The target is a LexA family protein from Delftia.

Target sequence: MSADAAALQRQLPQGTRRYPLLGLQQAGGRSAEDAMGDADDEQFLGIEVASDNASPRAFFVRLEDNAMAPEIREGDRVLIDPALTPRPGDCVLATDCRQQSILRKYRVRGLDKAGAEIFELVPLNEDHPTLCSDEQALQLRGTVVEHRRRLQAR

Starting binder sequence: SRKLTEEQVENAKEILEFLKNFMGYDIDEEKIDKISTNTTVKEVFEFLVRIVKKYPELKNDPHLIYLVYSLKGGGGDYSEFFRRLFRR

This is the structural model for those sequences.
């Protein structure tokens, strides 16, 4: 096996790209400085390969709650595309006013008095609250373009 | 400070080259090329701090955050050190 050093760099099938995989709270609202200050035992999750149809800025997030159950459950991974503007009904990653990361369905509610779009971030799990953009600062981080679930936990 | 594993070297170079070549940030290619298993985690973090000072929008970039977490997987507490570097 005489592959040169370049071949040892984990070449990928055509039409795929490596995307970083982060925990939900690692991905949203956090800065690099905050991440450098976190305890070393915070989970490092890795890289996942997916289609290059998502933007190069895309990244995977592993869910840490069940707000989108039953469709997307804790432990599932979703590919977030920050370059894709969500349509009503799409699932989105967002951060709330306390810098907490959440995954929710995007729903438009019209315009406020200043003409800005009012939207809601709606869970599928009724045990979680709907958040509204006119009641608190909500920052969209990207649109979910792929969902993965591991069915065997061996 | 701990030296990088081969996997950490590969990850750091891939992320930094992505930021430089694909996203267009002016990152010193010679410094990227010098990253090796003789480079320490602290040296890479210092390099990242300078990049973020030059491009503050990168402080929340998921690829950069991923790189930070991947480097910390080897232990150590750098919180005091980096708090000083990110001041301002």

All structures and effects on binding here are computed estimates, and none has been tested by experiment.

What does Y66I+Y69R do to the starting binder? Y66 lies against the target's P20, L22, G46 and I47, while Y69 meets Q26, R30 and A35 and hydrogen-bonds to R30 and D38. The variant is a poorer predicted binder, with no reliable placement on the target. Losing both rings probably removes much of the contact surface, though their effects cannot be separated.

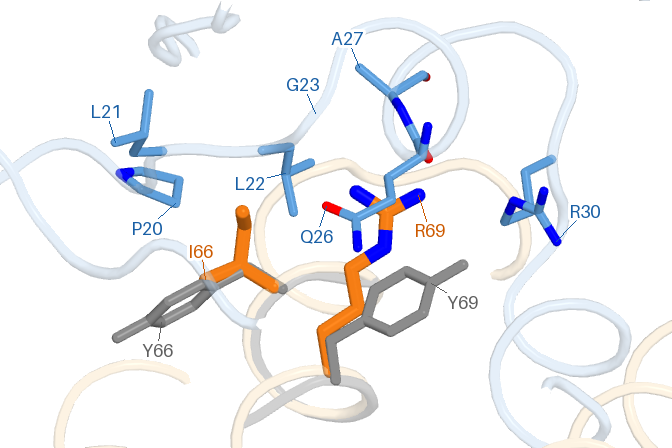
Y66I+Y69R laid onto the earlier pose near target P20, L22, Q26 and R30, with old side chains gray, new ones orange and target residues blue. Here and below, any dashes link polar atoms that lie close in one sampled model; the discussion ignores those that don't recur across predictions.

How does P62M+V68A fare? Both sit in helix 5 of the binder, P62 against the target's F59 and V68 against A35 and M36. The pair gives a poorer predicted binder than the start. Its pose is uncertain, and either the longer methionine or the smaller alanine could spoil the fit.

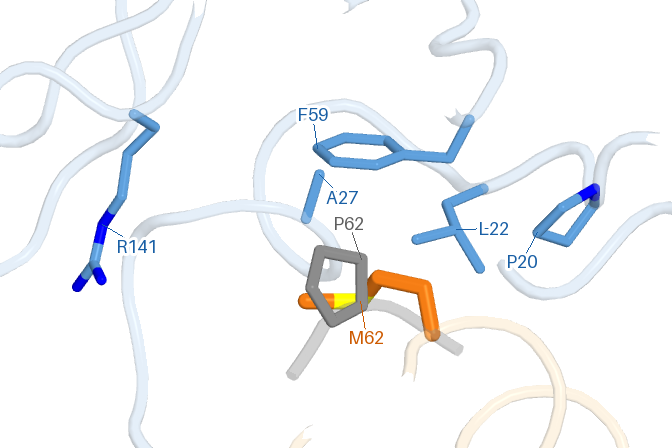
P62M near target P20, F59 and R141.

What comes of H63S alone? This helix 5 histidine rests against the target's P20 and R57. With serine, the design is a poorer predicted binder and finds no dependable pose. Serine is probably too short to fill the ring's place.

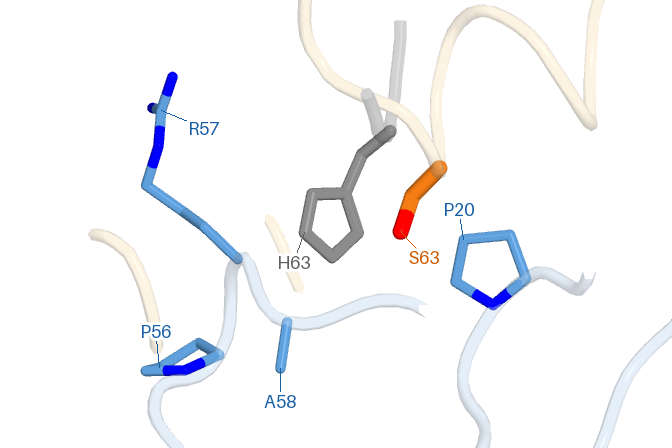
H63S near target P20, P56 and R57.

And H63S+K72H? Besides H63, this round replaces a lysine that touches the target's M36 and hydrogen-bonds to the backbone of D38. Again the result is a poorer predicted binder than the start, with an unresolved pose. H63S does this by itself, so little is learned about K72H.

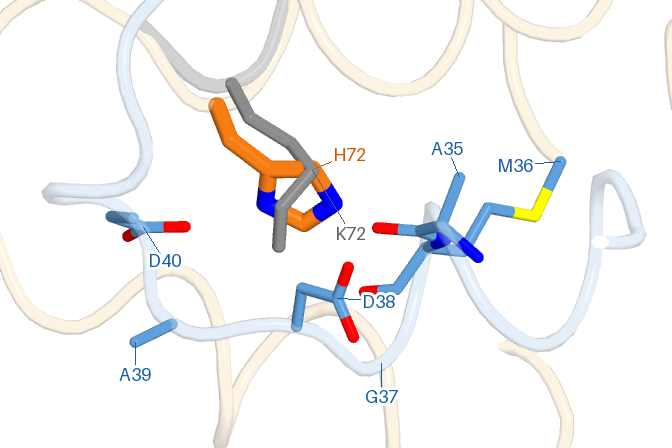
K72H laid onto the earlier pose near target M36, G37 and D38.

What happens with V49L+V68L? V49, in helix 3, touches the target's M36, and V68 touches A35 and M36. The variant is a comparable predicted binder, and the start remains the running best. Neither leucine keeps a lasting contact, and the binder shifts, losing K59's backbone bond to target A32 while F86 reaches that residue. The bulk seems to be accommodated without benefit.

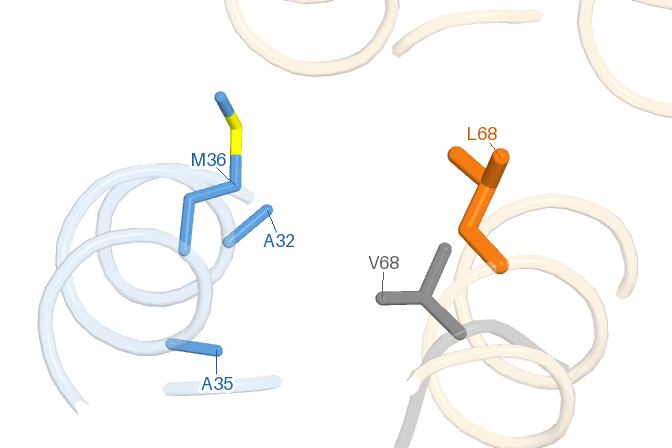
V68L near target A32, A35 and M36.

Where does F18I+Y66F lead? F18, in helix 1, lies on the target's P56, and Y66 covers P20, L22, G46 and I47. This is a far better predicted binder and becomes the running best. F66 keeps the tyrosine's partners and adds target F44, while I18 only grazes P56 and binder E14 reaches target R18. A ring without a hydroxyl plausibly suits this greasy patch, but neither edit is tried alone.

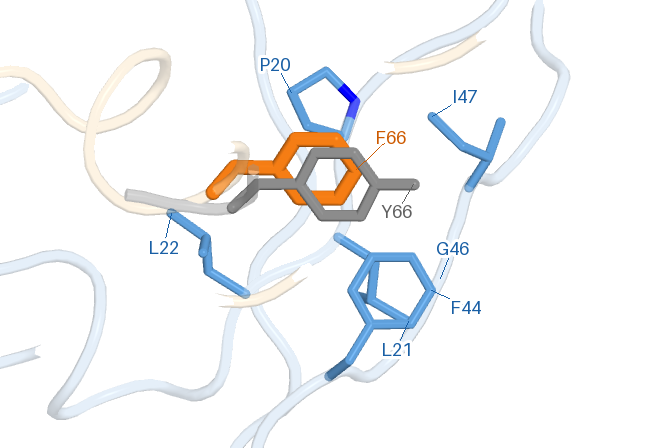
Y66F near target P20, L22, F44 and I47.

What is the effect of Y69A? In the running best, Y69 touches the target's Q26, A35 and Q43 and hydrogen-bonds to D38. Alanine makes a far poorer predicted binder. It touches only target F44, and binder V68 and F82 also give up contacts. The tyrosine likely matters for both its broad ring and its hydroxyl.

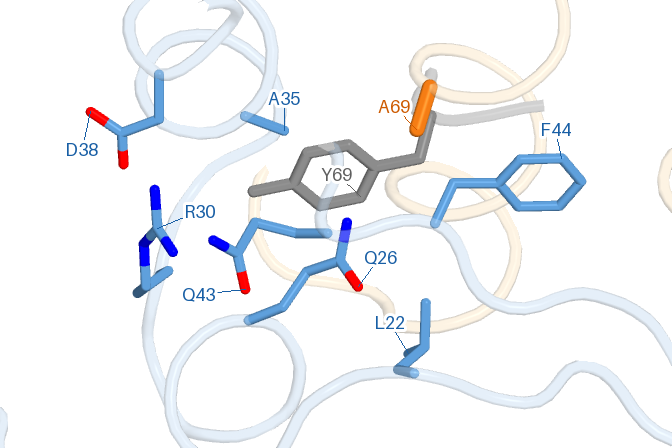
Y69A near target Q26, A35, D38 and F44.

How does F22D play out? F22, in helix 1, leans on the target's P56. The edit yields a better predicted binder and is carried forward. D22 forms a salt bridge with target R17, and binder I18 now meets target R18. An acid plausibly suits this arginine-rich edge better than a nonpolar ring does.

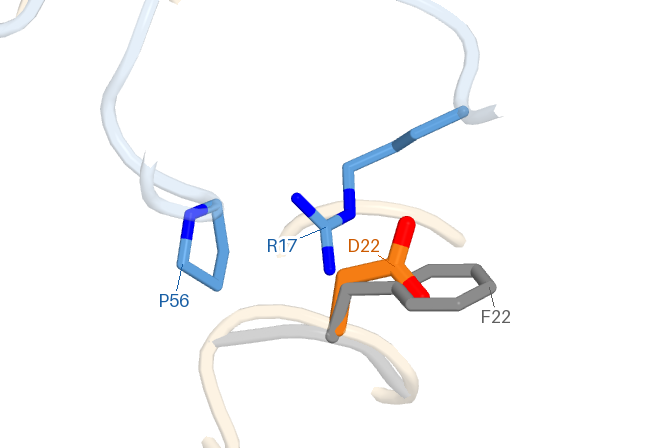
F22D near target R17 and P56, with the old binder laid onto the new pose.

What about E17Q+D77Q? E17, in helix 1, has no consistent partner, and the loop residue D77 just brushes the target's M36. The design is a poorer predicted binder than the running best. Q17 also lacks a partner, and Q77 only skims target D40. These faint contacts do not explain the result, though removing negative charge may play a part.

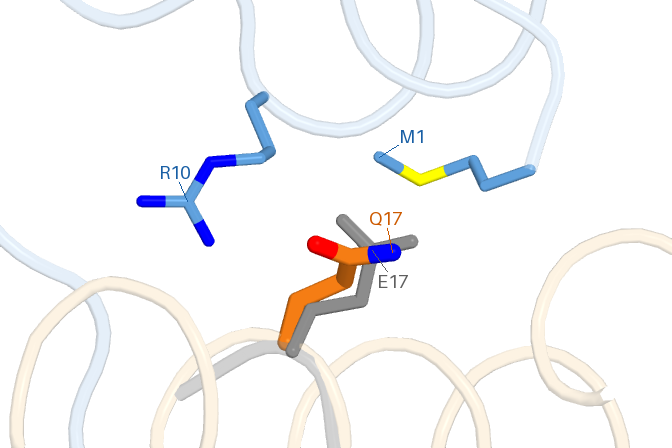
E17Q near target M1 and R10.

What does E10I+K59R bring? E10, in helix 1, no longer has the salt bridge to target R10 that it had at the start. K59, in helix 4, touches the target's S31 and shares a backbone hydrogen bond with A32. A better predicted binder results, and it takes over as the running best. I10 meets target L8, and R59 keeps the backbone bond while adding a salt bridge to E33. Binder N11 gains a hydrogen bond to target R18, although D22 loses its bridge to R17 and settles against P56. Either the new nonpolar contact or the new charge pair could account for the gain.

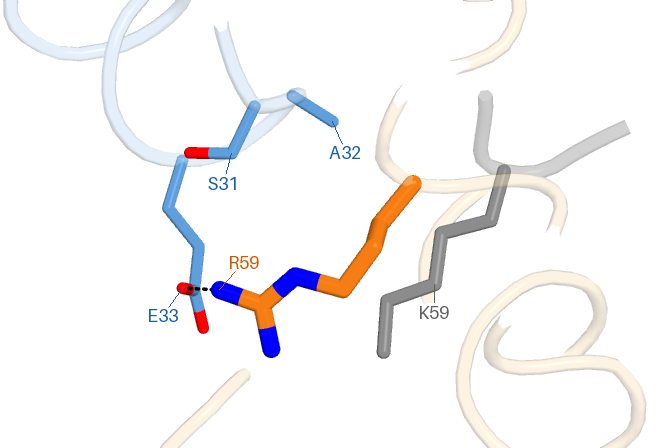
K59R near target S31, A32 and E33.

How does S70E+F82I compare? S70, in helix 5, touches the target's F44, and F82, in helix 6, touches M36. As a predicted binder it is about level with the running best, which stays. E70 hardly reaches target L45, while I82 contacts A35 and M36. The pose moves, bringing binder H63 onto target P20 but breaking R59's backbone bond, so gains and losses may cancel.

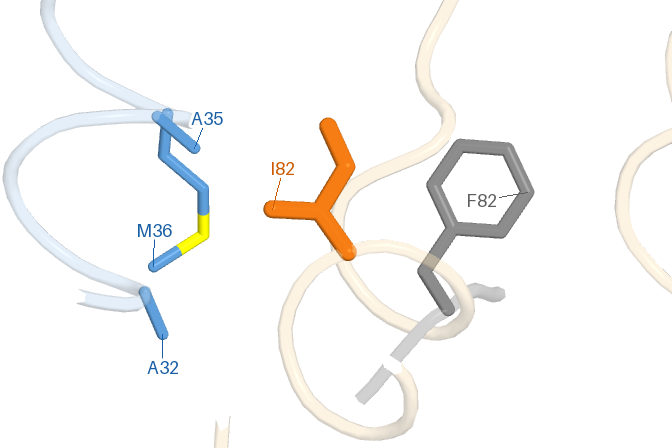
F82I near target A32, A35 and M36, with the old binder laid onto the new pose.

What follows from Y69L+F82I? Y69 now lies against the target's Q26 and A35 and hydrogen-bonds to R30 and D38, while F82 touches M36. This combination is a much poorer predicted binder. In a shifted pose, I82 keeps M36, and L69 meets target Q26, M36 and L45 but makes no hydrogen bonds. Since F82I is tolerated alongside S70E, and Y69A is costly alone, the missing tyrosine is the likelier cause.

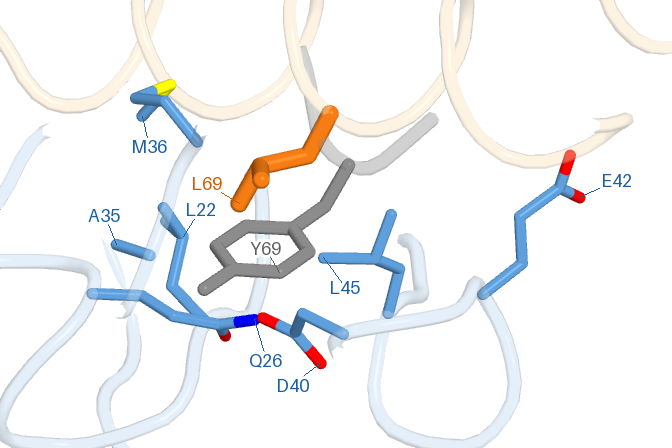
Y69L near target Q26, M36 and L45.

What does N60D+F66L change? N60, in helix 4, hydrogen-bonds to the backbone of the target's R30, and F66 covers P20, L22, F44 and I47. The round produces a far poorer predicted binder. D60 only brushes target R30 and S31, L66 keeps the ring's partners, and the binder shifts. Aspartate cannot donate a hydrogen bond as asparagine can, and leucine may fill the patch less fully, so either could be responsible.

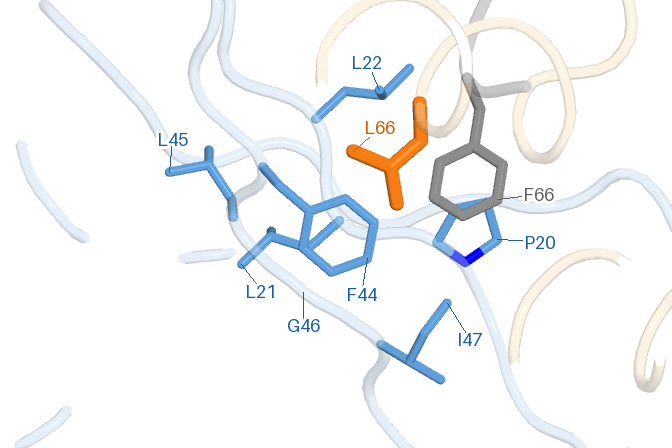
F66L near target P20, L22, F44 and I47.

How does E29P turn out? E29 sits in helix 2 and makes no regular contact with the target. The variant is an essentially equal predicted binder and is not carried forward. P29 stays clear of the target too, which probably explains the small effect.

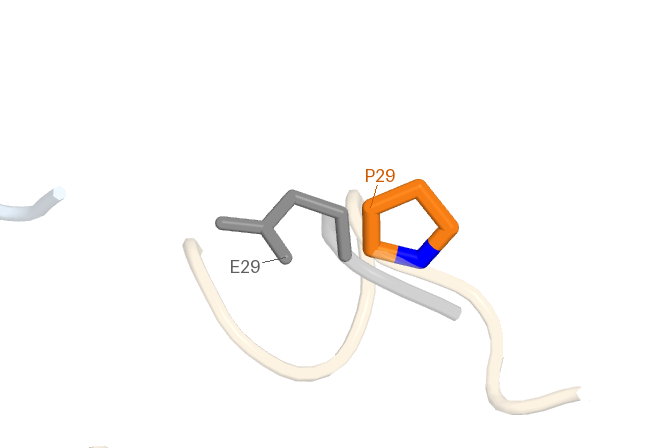
E29P, with no target residue close enough to be drawn.

What does N11I do? N11, in helix 1, hydrogen-bonds to the target's R18. Isoleucine here leaves a far poorer predicted binder. It touches target L8 instead, the pose changes, and binder E14 loses its packing against R18. The asparagine's polar bond seems to help hold helix 1 in place, which a nonpolar side chain cannot do in the same way.

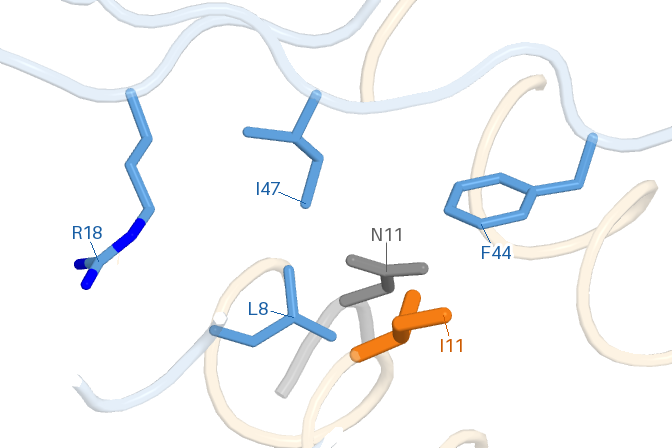
N11I near target L8, R18, F44 and I47.

Where does E14G+F45K leave the design? E14, in helix 1, lies along the target's R18 and forms a salt bridge with it, and F45, in helix 3, touches M36. It comes out a much poorer predicted binder. G14 just grazes target Q9, K45 still meets M36, and binder N11 loses its bond to R18. Releasing that arginine is a plausible cause, but glycine may also loosen the helix, and lysine puts a charge beside a methionine.

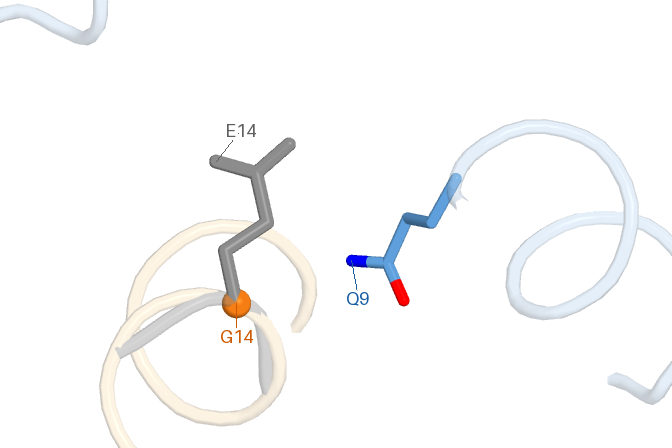
E14G near target Q9, with the old binder laid onto the new pose.

What results from L19W+F82I? L19, in helix 1, has no stable target contact, and F82 touches the target's M36. The variant is neither a clearly better nor a clearly poorer predicted binder, so the running best stands. W19 finds no partner, and I82 contacts target A35 and M36. The pose shifts, costing R59 its bonds while H63 gains target P20, in what may be an even trade.

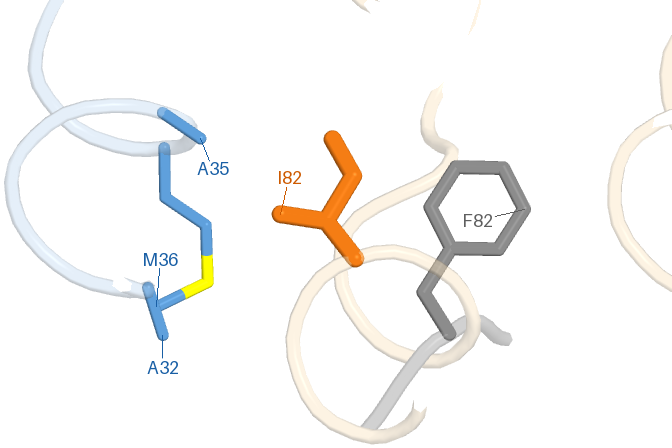
F82I near target A32, A35 and M36, with the old binder laid onto the new pose.

The best design overall carries E10I+F18I+F22D+K59R+Y66F. It is a far better predicted binder than the start, with a confidently modelled interface.

Final binder sequence: SRKLTEEQVINAKEILEILKNDMGYDIDEEKIDKISTNTTVKEVFEFLVRIVKKYPELRNDPHLIFLVYSLKGGGGDYSEFFRRLFRR

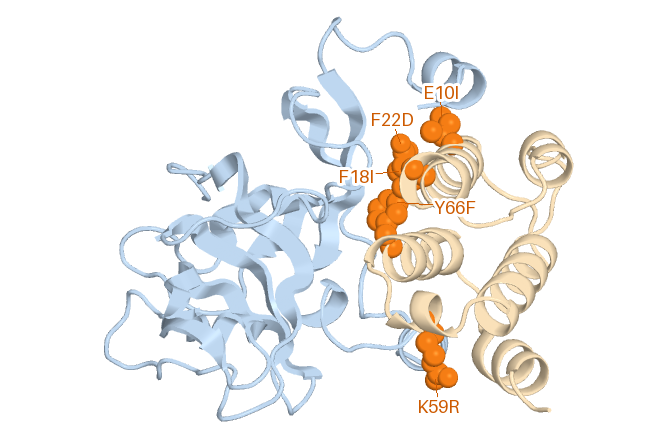
The whole final complex, with the target pale blue, the binder pale orange and side chains that differ from the start as orange spheres.

So what does this target want from a binder? The predictions favor rings along helix 5: phenylalanine at 66 on the target's P20, L22, F44 and I47, tyrosine at 69 bonding to R30 and D38, and histidine at 63 against R57. On helix 1 they favor polar N11 and acidic E14 at the target's R18, and aspartate over phenylalanine at 22. Isoleucines at 10 and 18, arginine at 59 facing target E33, and asparagine at 60 by the R30 backbone also feature in the best design, though none is tested alone, and the same holds for F66. Binder F45, V68, K72 and F82 surround the target's M36, where other nonpolar side chains appear tolerable at 82 and leucine at 68.

The predictions argue against shrinking H63, replacing Y69 with an aliphatic residue, or making position 11 nonpolar. Less certainly, because they come in pairs, they also argue against giving up the ring at 66, the amide at 60 or the acid at 14.